User: The target is an alpha/beta hydrolase fold-3 protein from Aspergillaceae.

Target sequence: MLVVRMEVDMSREARGALRLKTVDFRVAPEHPIPAQVNDCFDAYKWCYHNASKLGGDTARYFSIGSSLGGGAAVGVALKLIDENLGQMCSGIVVLCPALLHPEFVPDEYKTLFKAYEENWTGSPLQDGESMMIFYGHNGGTNQRANPYAFPCIHPGIFRLPPVYQAICEADPVRDDSTVLKYQLDKFG

Starting minibinder: RVSLQPPRPLDISPEDGREMARAIRAEGEERARVLSGAEAARVRFEAEVIAKMFENLNKEVEIDV

Predicted complex (target, then binder):
């Protein structure tokens, strides 16, 4: 079993154990979105093609990540699927993934999408105001309609392999996962 | 506070899940040792949650933090 972890890392490089690989990708402002998803996609394919050297004969490959790395983990799976390589990802495991830009939420999901407003200020780690400022700096706002950067707008989202989410109730991106769950349950 | 949402089943044996949880915790601790303050705490938190996800595959659980 090979797990490729997608990580937004502004401070360090890490190498995974035999069955765990961590991808450190380029960061804004030097490398705006979608550089992160593209770097993760290239690294995922490398890990997949080298898996027999790393962990023997395992048929299961997983993409994992948290926050923006969670969005990249889903975006990589969609890029693989669109290139007819969907078999390279057997499942997705994400913690509080960032999957939608608040300025580009489809109307049908707007009633589900309340966590930015509910968690707008006052958080020492992450709130809606700080997240919107961050999207302004990392190029996310300019790319708000990019379905690989913000996977919940991808028309083929239902083609994803199994997705397992952990959801943080007090996080502005909480309802990104609510929307994804709704989408997958509808087709699933 | 973190809620797990078990969607369609992941195809991972319980033994492989536990092995991956050990690897994730080990990698998270290694990364956290060269960080400080809130960054180290965040990295350890993320590793613990993801490790518990692999330990509790296809189960609905609530995880205290």
């Amino acid at each position: 079993m090979l797990v490729v972890r997608m990580e937004v890392d502004m401070s360090r490089e890490a190498r995974g154990a035999l069955r765990l690989k961590t991808v450190d990708f380029r960061v804004a402002p030097e490398h705006p979105i979608p550089a992160q998803v593209n770097d993760c996609f290239d690294a995922y394919k490398w890990c997949y093609h080298n898996a027999s050297k790393l962990g023997g004969d395992t048929a299961r490959y997983f993409s994992i990540g948290s926050s923006l790395g969670g969005g990249a983990a889903v975006g990589v799976a969609l890029k693989l699927i669109d290139e007819n390589l969907g078999q390279m990802c057997s499942g997705i495991v994400v913690l509080c993934p960032a999957l939608l830009h608040p300025e580009f939420v489809p109307d049908e999901y707007k009633t589900l999408f309340k966590a930015y407003e509910e968690n707008w200020t006052g958080s020492p780690l992450q709130d809606g105001e700080s997240m919107m400022i961050f999207y302004g700096h990392n190029g996310g706002t300019n790319q708000r309609a990019n379905p690989y950067a913000f996977p919940c707008i991808h028309p083929g989202i239902f083609r994803l392999p199994p997705v397992y989410q952990a959801i943080c109730e007090a996080d502005p991106v909480r309802d990104d996962s609510t929307v994804l769950k709704y989408q997958l349950d509808k087709f699933g | 506070r973190v809620s797990l949402q078990p969607p369609r089943p992941l195809d991972i044996s319980p033994e492989d899940g536990r092995e991956m949880a050990r690897a994730i915790r080990a990698e998270g601790e290694e990364r956290a040792r060269v960080l400080s303050g809130a960054e180290a705490a965040r990295v350890r938190f993320e590793a613990e949650v993801i490790a518990k996800m692999f330990e509790n595959l296809n189960k609905e659980v609530e995880i205290d933090v």

Expert: All structures and outcomes here come from computation, not from experiment.

User: The first trial is I12R/I50K. The binder's Ile12, in a loop, touches target Met1 and Phe62, and its Ile50, in helix 2, touches target Leu95. What happens?

Expert: It ranks far lower than the starting design, which remains the template, the best design so far. No reliable binding pose emerges. Both mutations put charge against nonpolar side chains, so either could be responsible.

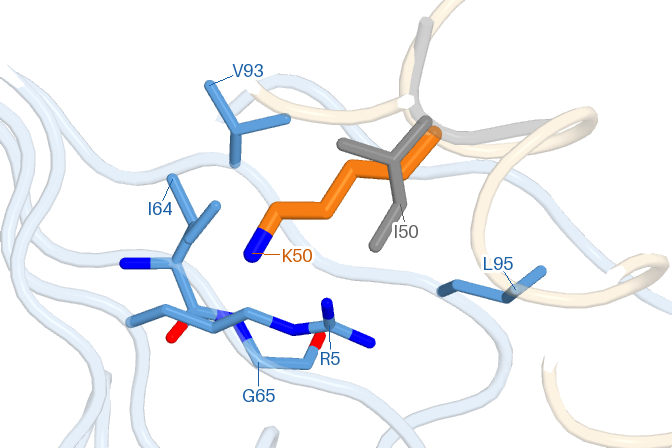
I50K overlaid on the template's pose near target Ile64, Val93 and Leu95, with the old side chain gray, the new one orange and the target blue. These views use one predicted model apiece and draw its polar contacts as dashes; the discussion ignores those that don't recur across predictions.

User: What about L4V/R31Q? Leu4, on the binder's strand, rests on target Tyr164 and Ala166. Arg31, in helix 1, pairs with target Glu7 but lies near the positive Arg5 and Arg12.

Expert: Predicted affinity holds about level, so the template stays. Val4 keeps both contacts, while Gln31 only grazes the target. Losing an attraction along with the repulsions may even out.

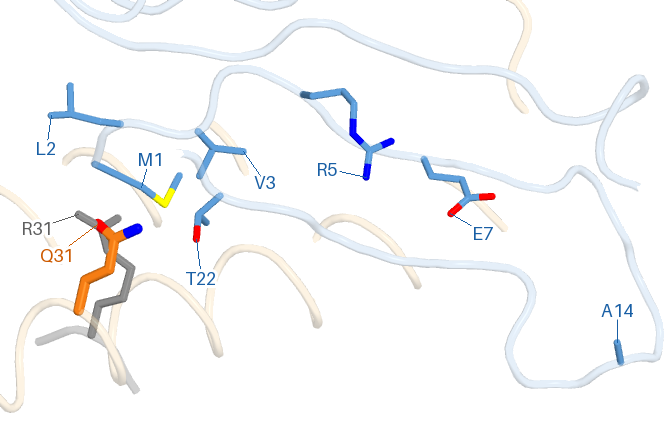
R31Q with target Arg5, Glu7 and Thr22.

User: And L4Q/F54K? Besides Leu4, this replaces Phe54 of helix 2, which lies against target Ile64 and Val93.

Expert: The calculation strongly disfavors it and cannot place the binder with confidence. Two hydrophobic contacts turn polar at once, plausibly making them costly to bury.

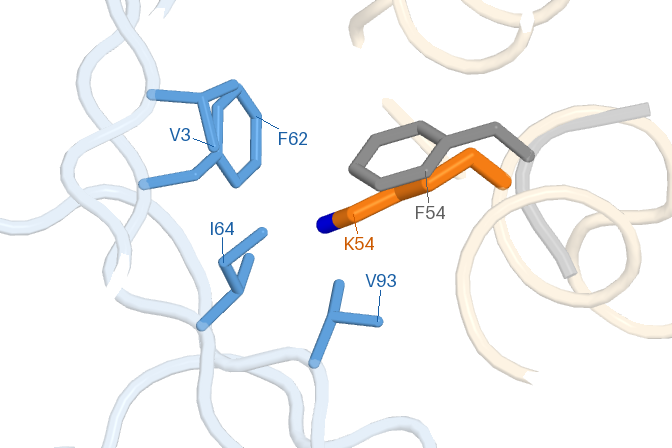
F54K overlaid on the template's pose near target Phe62, Ile64 and Val93.

User: Next is R8W/M53Q. The binder's loop residue Arg8 hydrogen-bonds to the backbone of target Leu160 and touches Pro162. Met53, in helix 2, sits against target Val93, Tyr164, Gln165 and Ala166.

Expert: That brings a large predicted loss, with no dependable pose. Glutamine resembles methionine in size, but its amide may suit this largely nonpolar patch poorly. Trp8 could also contribute.

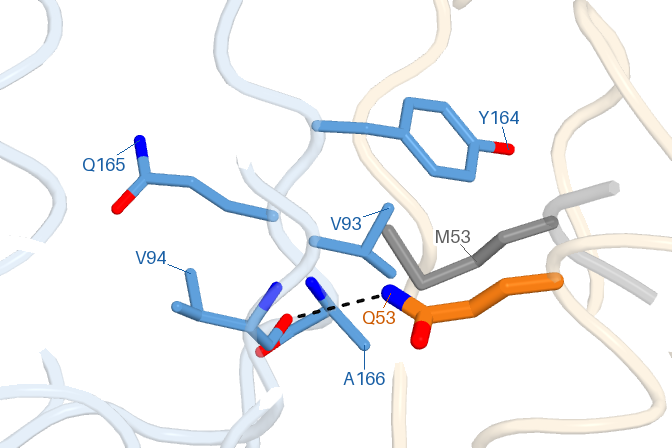
M53Q with target Val93, Tyr164, Gln165 and Ala166.

User: How does R8H/P9L fare? Pro9, beside Arg8, only brushes target Pro162.

Expert: It ranks about level with the template and is not kept. His8 has no stable contact and Leu9 stays peripheral, while binder Pro6 and Pro7 pick up target Tyr164 and Pro162. Arg8 appears replaceable.

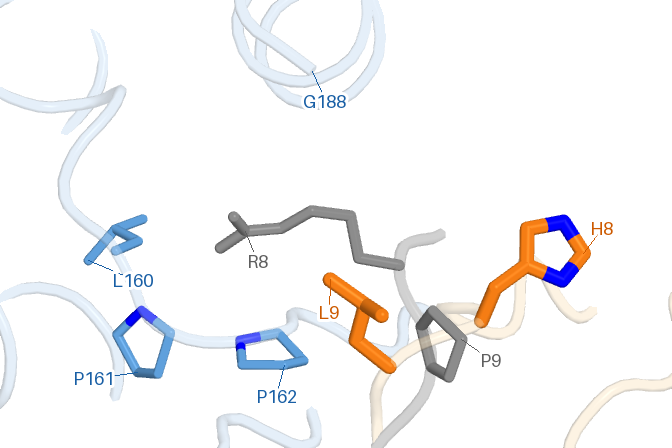
R8H/P9L with target Leu160, Pro161 and Pro162.

User: What does I12K/F54D do, at the residues touching target Met1 and Phe62, and Ile64 and Val93?

Expert: It is predicted to weaken binding greatly, and the pose becomes uncertain. Charges again face hydrophobic partners, a likely cause, though the two effects cannot be separated.

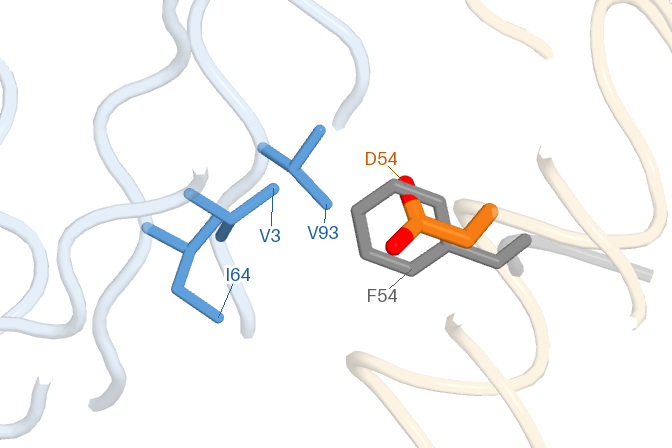
F54D overlaid on the template's pose near target Val3, Ile64 and Val93.

User: And R8Y/M53G, replacing the arginine by target Leu160 and the methionine by Val93 and Tyr164?

Expert: Predicted affinity decreases sharply, and no trustworthy pose is found. Glycine removes the side chain that fills this patch and tends to destabilize helices. Since Arg8 has proved replaceable, position 53 is the likelier cause.

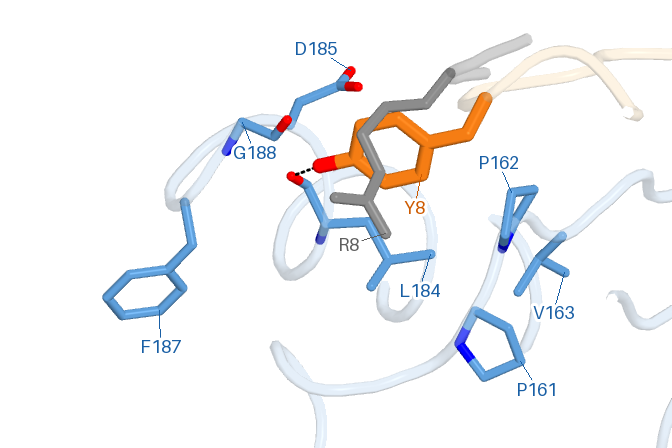
R8Y with target Pro162, Val163 and Leu184.

User: What about R8F/E19Q? Along with Arg8's backbone bond, this involves the salt bridge from Glu19, in helix 1, to target Arg19.

Expert: The ranking hardly moves, and the template stands. The pose shifts: Phe8 settles on target Phe62, Val93 and Tyr164, binder Leu10 leaves Pro162 and Tyr164 for Phe62, and Gln19 merely skims Leu18. New packing may offset what is lost.

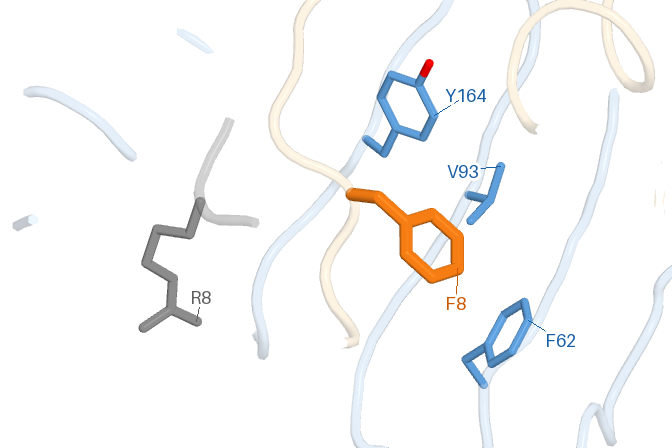
R8F with target Phe62, Val93 and Tyr164, the old binder overlaid on the new pose.

User: Next is R1G/V34Q. The binder's terminal Arg1 lightly touches target Ile167, Cys168 and Glu169. Val34, in helix 1, has no lasting contact.

Expert: This is a predicted gain, and both mutations enter the template. Gly1 forms a backbone hydrogen bond with target Glu169, although binder Val2 loosens from Ala166. Flexible glycine may help extend the strand pairing. Gln34 stays clear of the target, so contacts cannot explain any share it has.

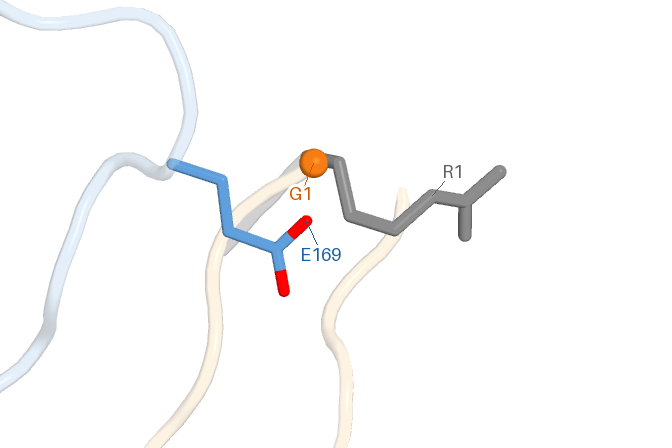
R1G with target Glu169.

User: On that template, what does L10A/V49A do? The loop's Leu10 touches target Phe62, Pro162 and Tyr164, and Val49, in helix 2, touches target Leu95.

Expert: It ranks much lower. The pose shifts and Ala10 scarcely reaches Phe62, whereas Ala49 still meets Leu95. That points to the lost leucine packing, without isolating it.

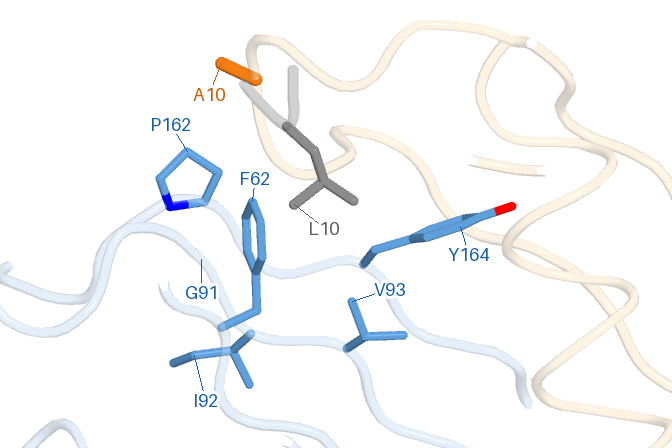
L10A with target Phe62, Pro162 and Tyr164.

User: And I24L/M53L? Ile24, in helix 1, has no consistent contact. Met53 lies in its patch and makes a backbone hydrogen bond to target Tyr164.

Expert: The pair is heavily disfavored by the calculation. Leu24 reaches target Leu20. Leu53 keeps Val93, Tyr164 and Ala166 but loses Gln165 and the hydrogen bond. Branched leucine may fit less well than flexible methionine, though Leu24 could matter too.

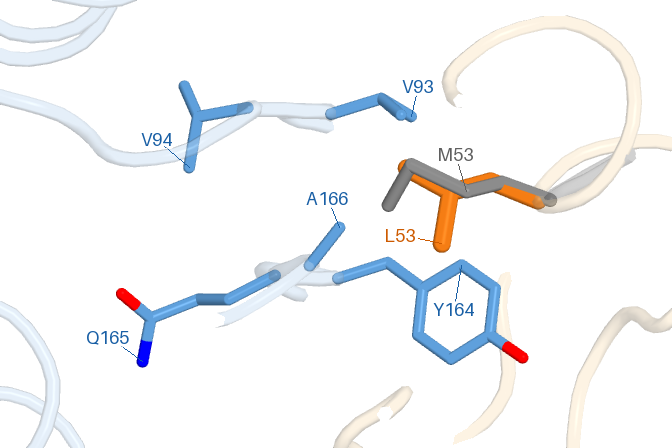
M53L with target Val93, Tyr164, Gln165 and Ala166.

User: What about V2F/R31M? Val2, just before the binder's strand, grazes target Ala166, Ile167 and Cys168. Arg31 now only brushes target Thr22.

Expert: There is no clear predicted change, so neither is kept. Phe2 lies against target Leu95, Cys96 and Cys168, and Met31 remains marginal. Binder Gly1 and Ser3 lose their hydrogen bonds to target Glu169, perhaps cancelling the added packing.

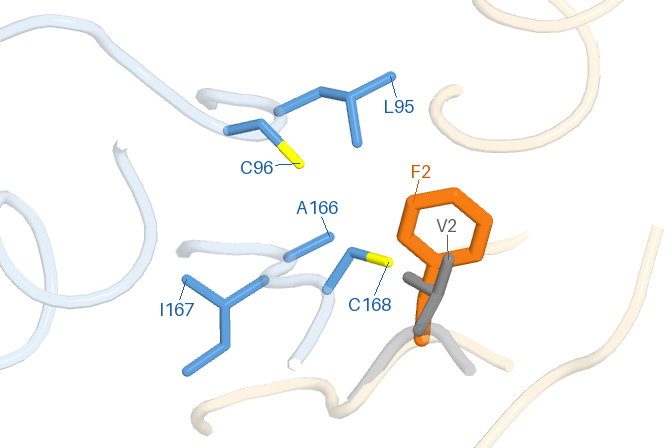
V2F with target Leu95, Cys96 and Cys168.

User: How does D11L/M53F fare? The loop's Asp11 touches target Arg60, and Met53 again has its patch around Val93 and Tyr164.

Expert: Predicted affinity decreases steeply, with no convincing pose. A rigid ring may not fit methionine's space, although losing an acid beside Arg60 could also hurt.

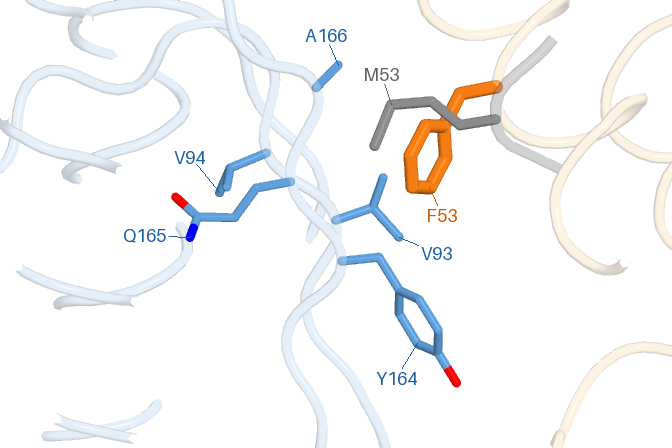
M53F with target Val93, Tyr164, Gln165 and Ala166.

User: And S3T/Q5E, on the binder's strand? Ser3 pairs with the backbone of target Ile167 and hydrogen-bonds to Glu169. Gln5 bonds to target Gln165 and touches Ile167 and Lys181.

Expert: The calculation is about indifferent, leaving the template as it is. Both backbone pairings survive. Glu5 gains a salt bridge to Lys181, but the extra hydrogen bonds to Gln165 and Glu169 disappear, possibly an even trade.

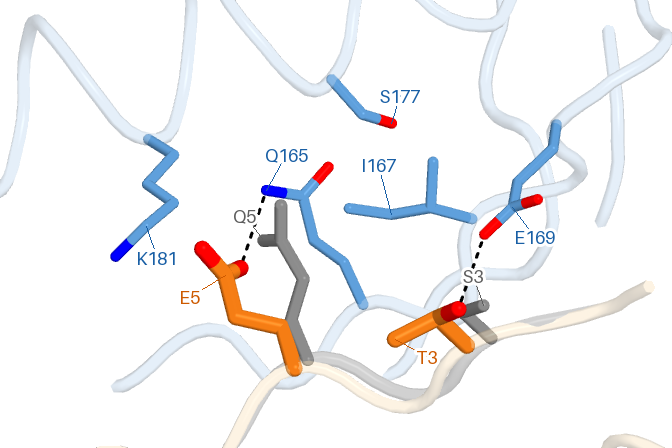
S3T/Q5E with target Gln165, Ile167, Glu169 and Lys181.

User: What does G1K/S3I do? Both old residues hydrogen-bond to target Glu169, and Ser3 also pairs with Ile167.

Expert: It ranks much the same and is not adopted. Lys1 adds a salt bridge to Glu169, Ile3 rests against that residue, and binder Asp11 leaves target Arg60. The backbone bonds persist and probably matter more than these side chains.

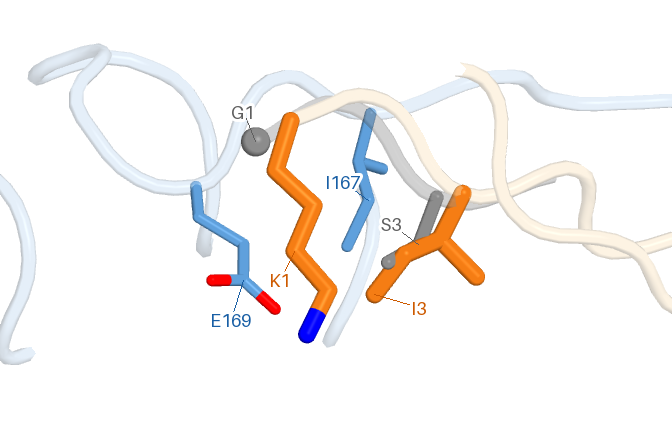
G1K/S3I with target Ile167 and Glu169.

User: What about V2F/V49A? Val2 sits loosely by target Ala166, Ile167 and Cys168, and Val49 touches target Leu95.

Expert: This is predicted to strengthen binding greatly and becomes the template. Phe2 contacts target Leu95, Cys96, Ala166 and Cys168, while Ala49 keeps Leu95. Binder Pro7 gains target Lys181 and Leu184, and Arg8 bonds to the backbone of Phe158, though the Glu169 bonds and Asp11's packing on Arg60 go. Neither mutation brought a gain with its earlier partner. Since both meet Leu95, the smaller alanine may make room for the ring.

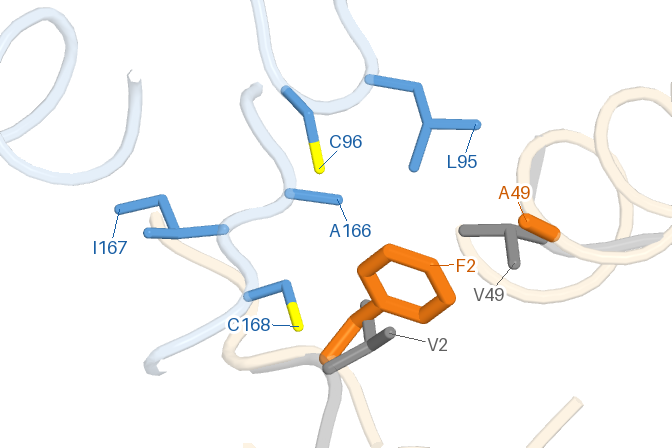
V2F/V49A with target Leu95, Cys96, Ala166 and Cys168.

User: Which design is best overall?

Expert: The one carrying R1G/V2F/V34Q/V49A. It ranks far higher than the start, with a confidently predicted interface.

Final sequence: GFSLQPPRPLDISPEDGREMARAIRAEGEERARQLSGAEAARVRFEAEAIAKMFENLNKEVEIDV

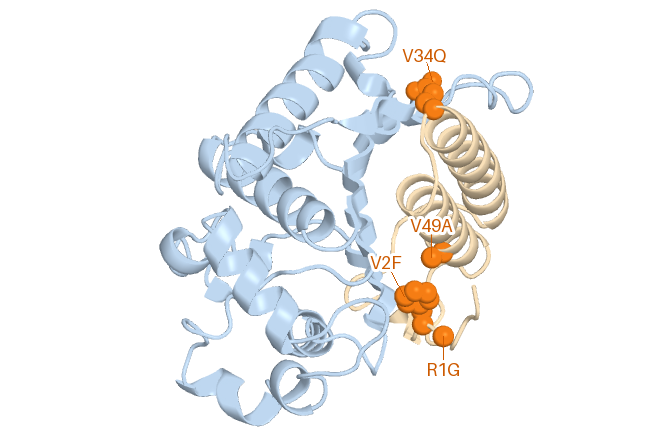
The final complex, with the target pale blue, the binder pale orange and the mutated side chains as orange spheres.

User: What does this target want from a binder?

Expert: The predictions favor a strand whose positions 3 and 5 pair with the backbone of target Ile167 and Gln165, with some freedom in those side chains. Around it they favor hydrophobic packing: binder Phe2 together with a small Ala49 by target Leu95, leucine or valine at 4 by Tyr164 and Ala166, Leu10 by Pro162 and Tyr164, Ile12 by Phe62, and Ile50 and Phe54 across Ile64, Val93 and Leu95. Methionine looks best at 53, since every variant replacing it ranks far lower.

They disfavor charge at binder positions 12, 50 and 54, and trimming Leu10, though all of this rests on paired mutations. Positions 8, 9, 19 and 31 appear more tolerant, and variants adding salt bridges at the edge bring no predicted gain.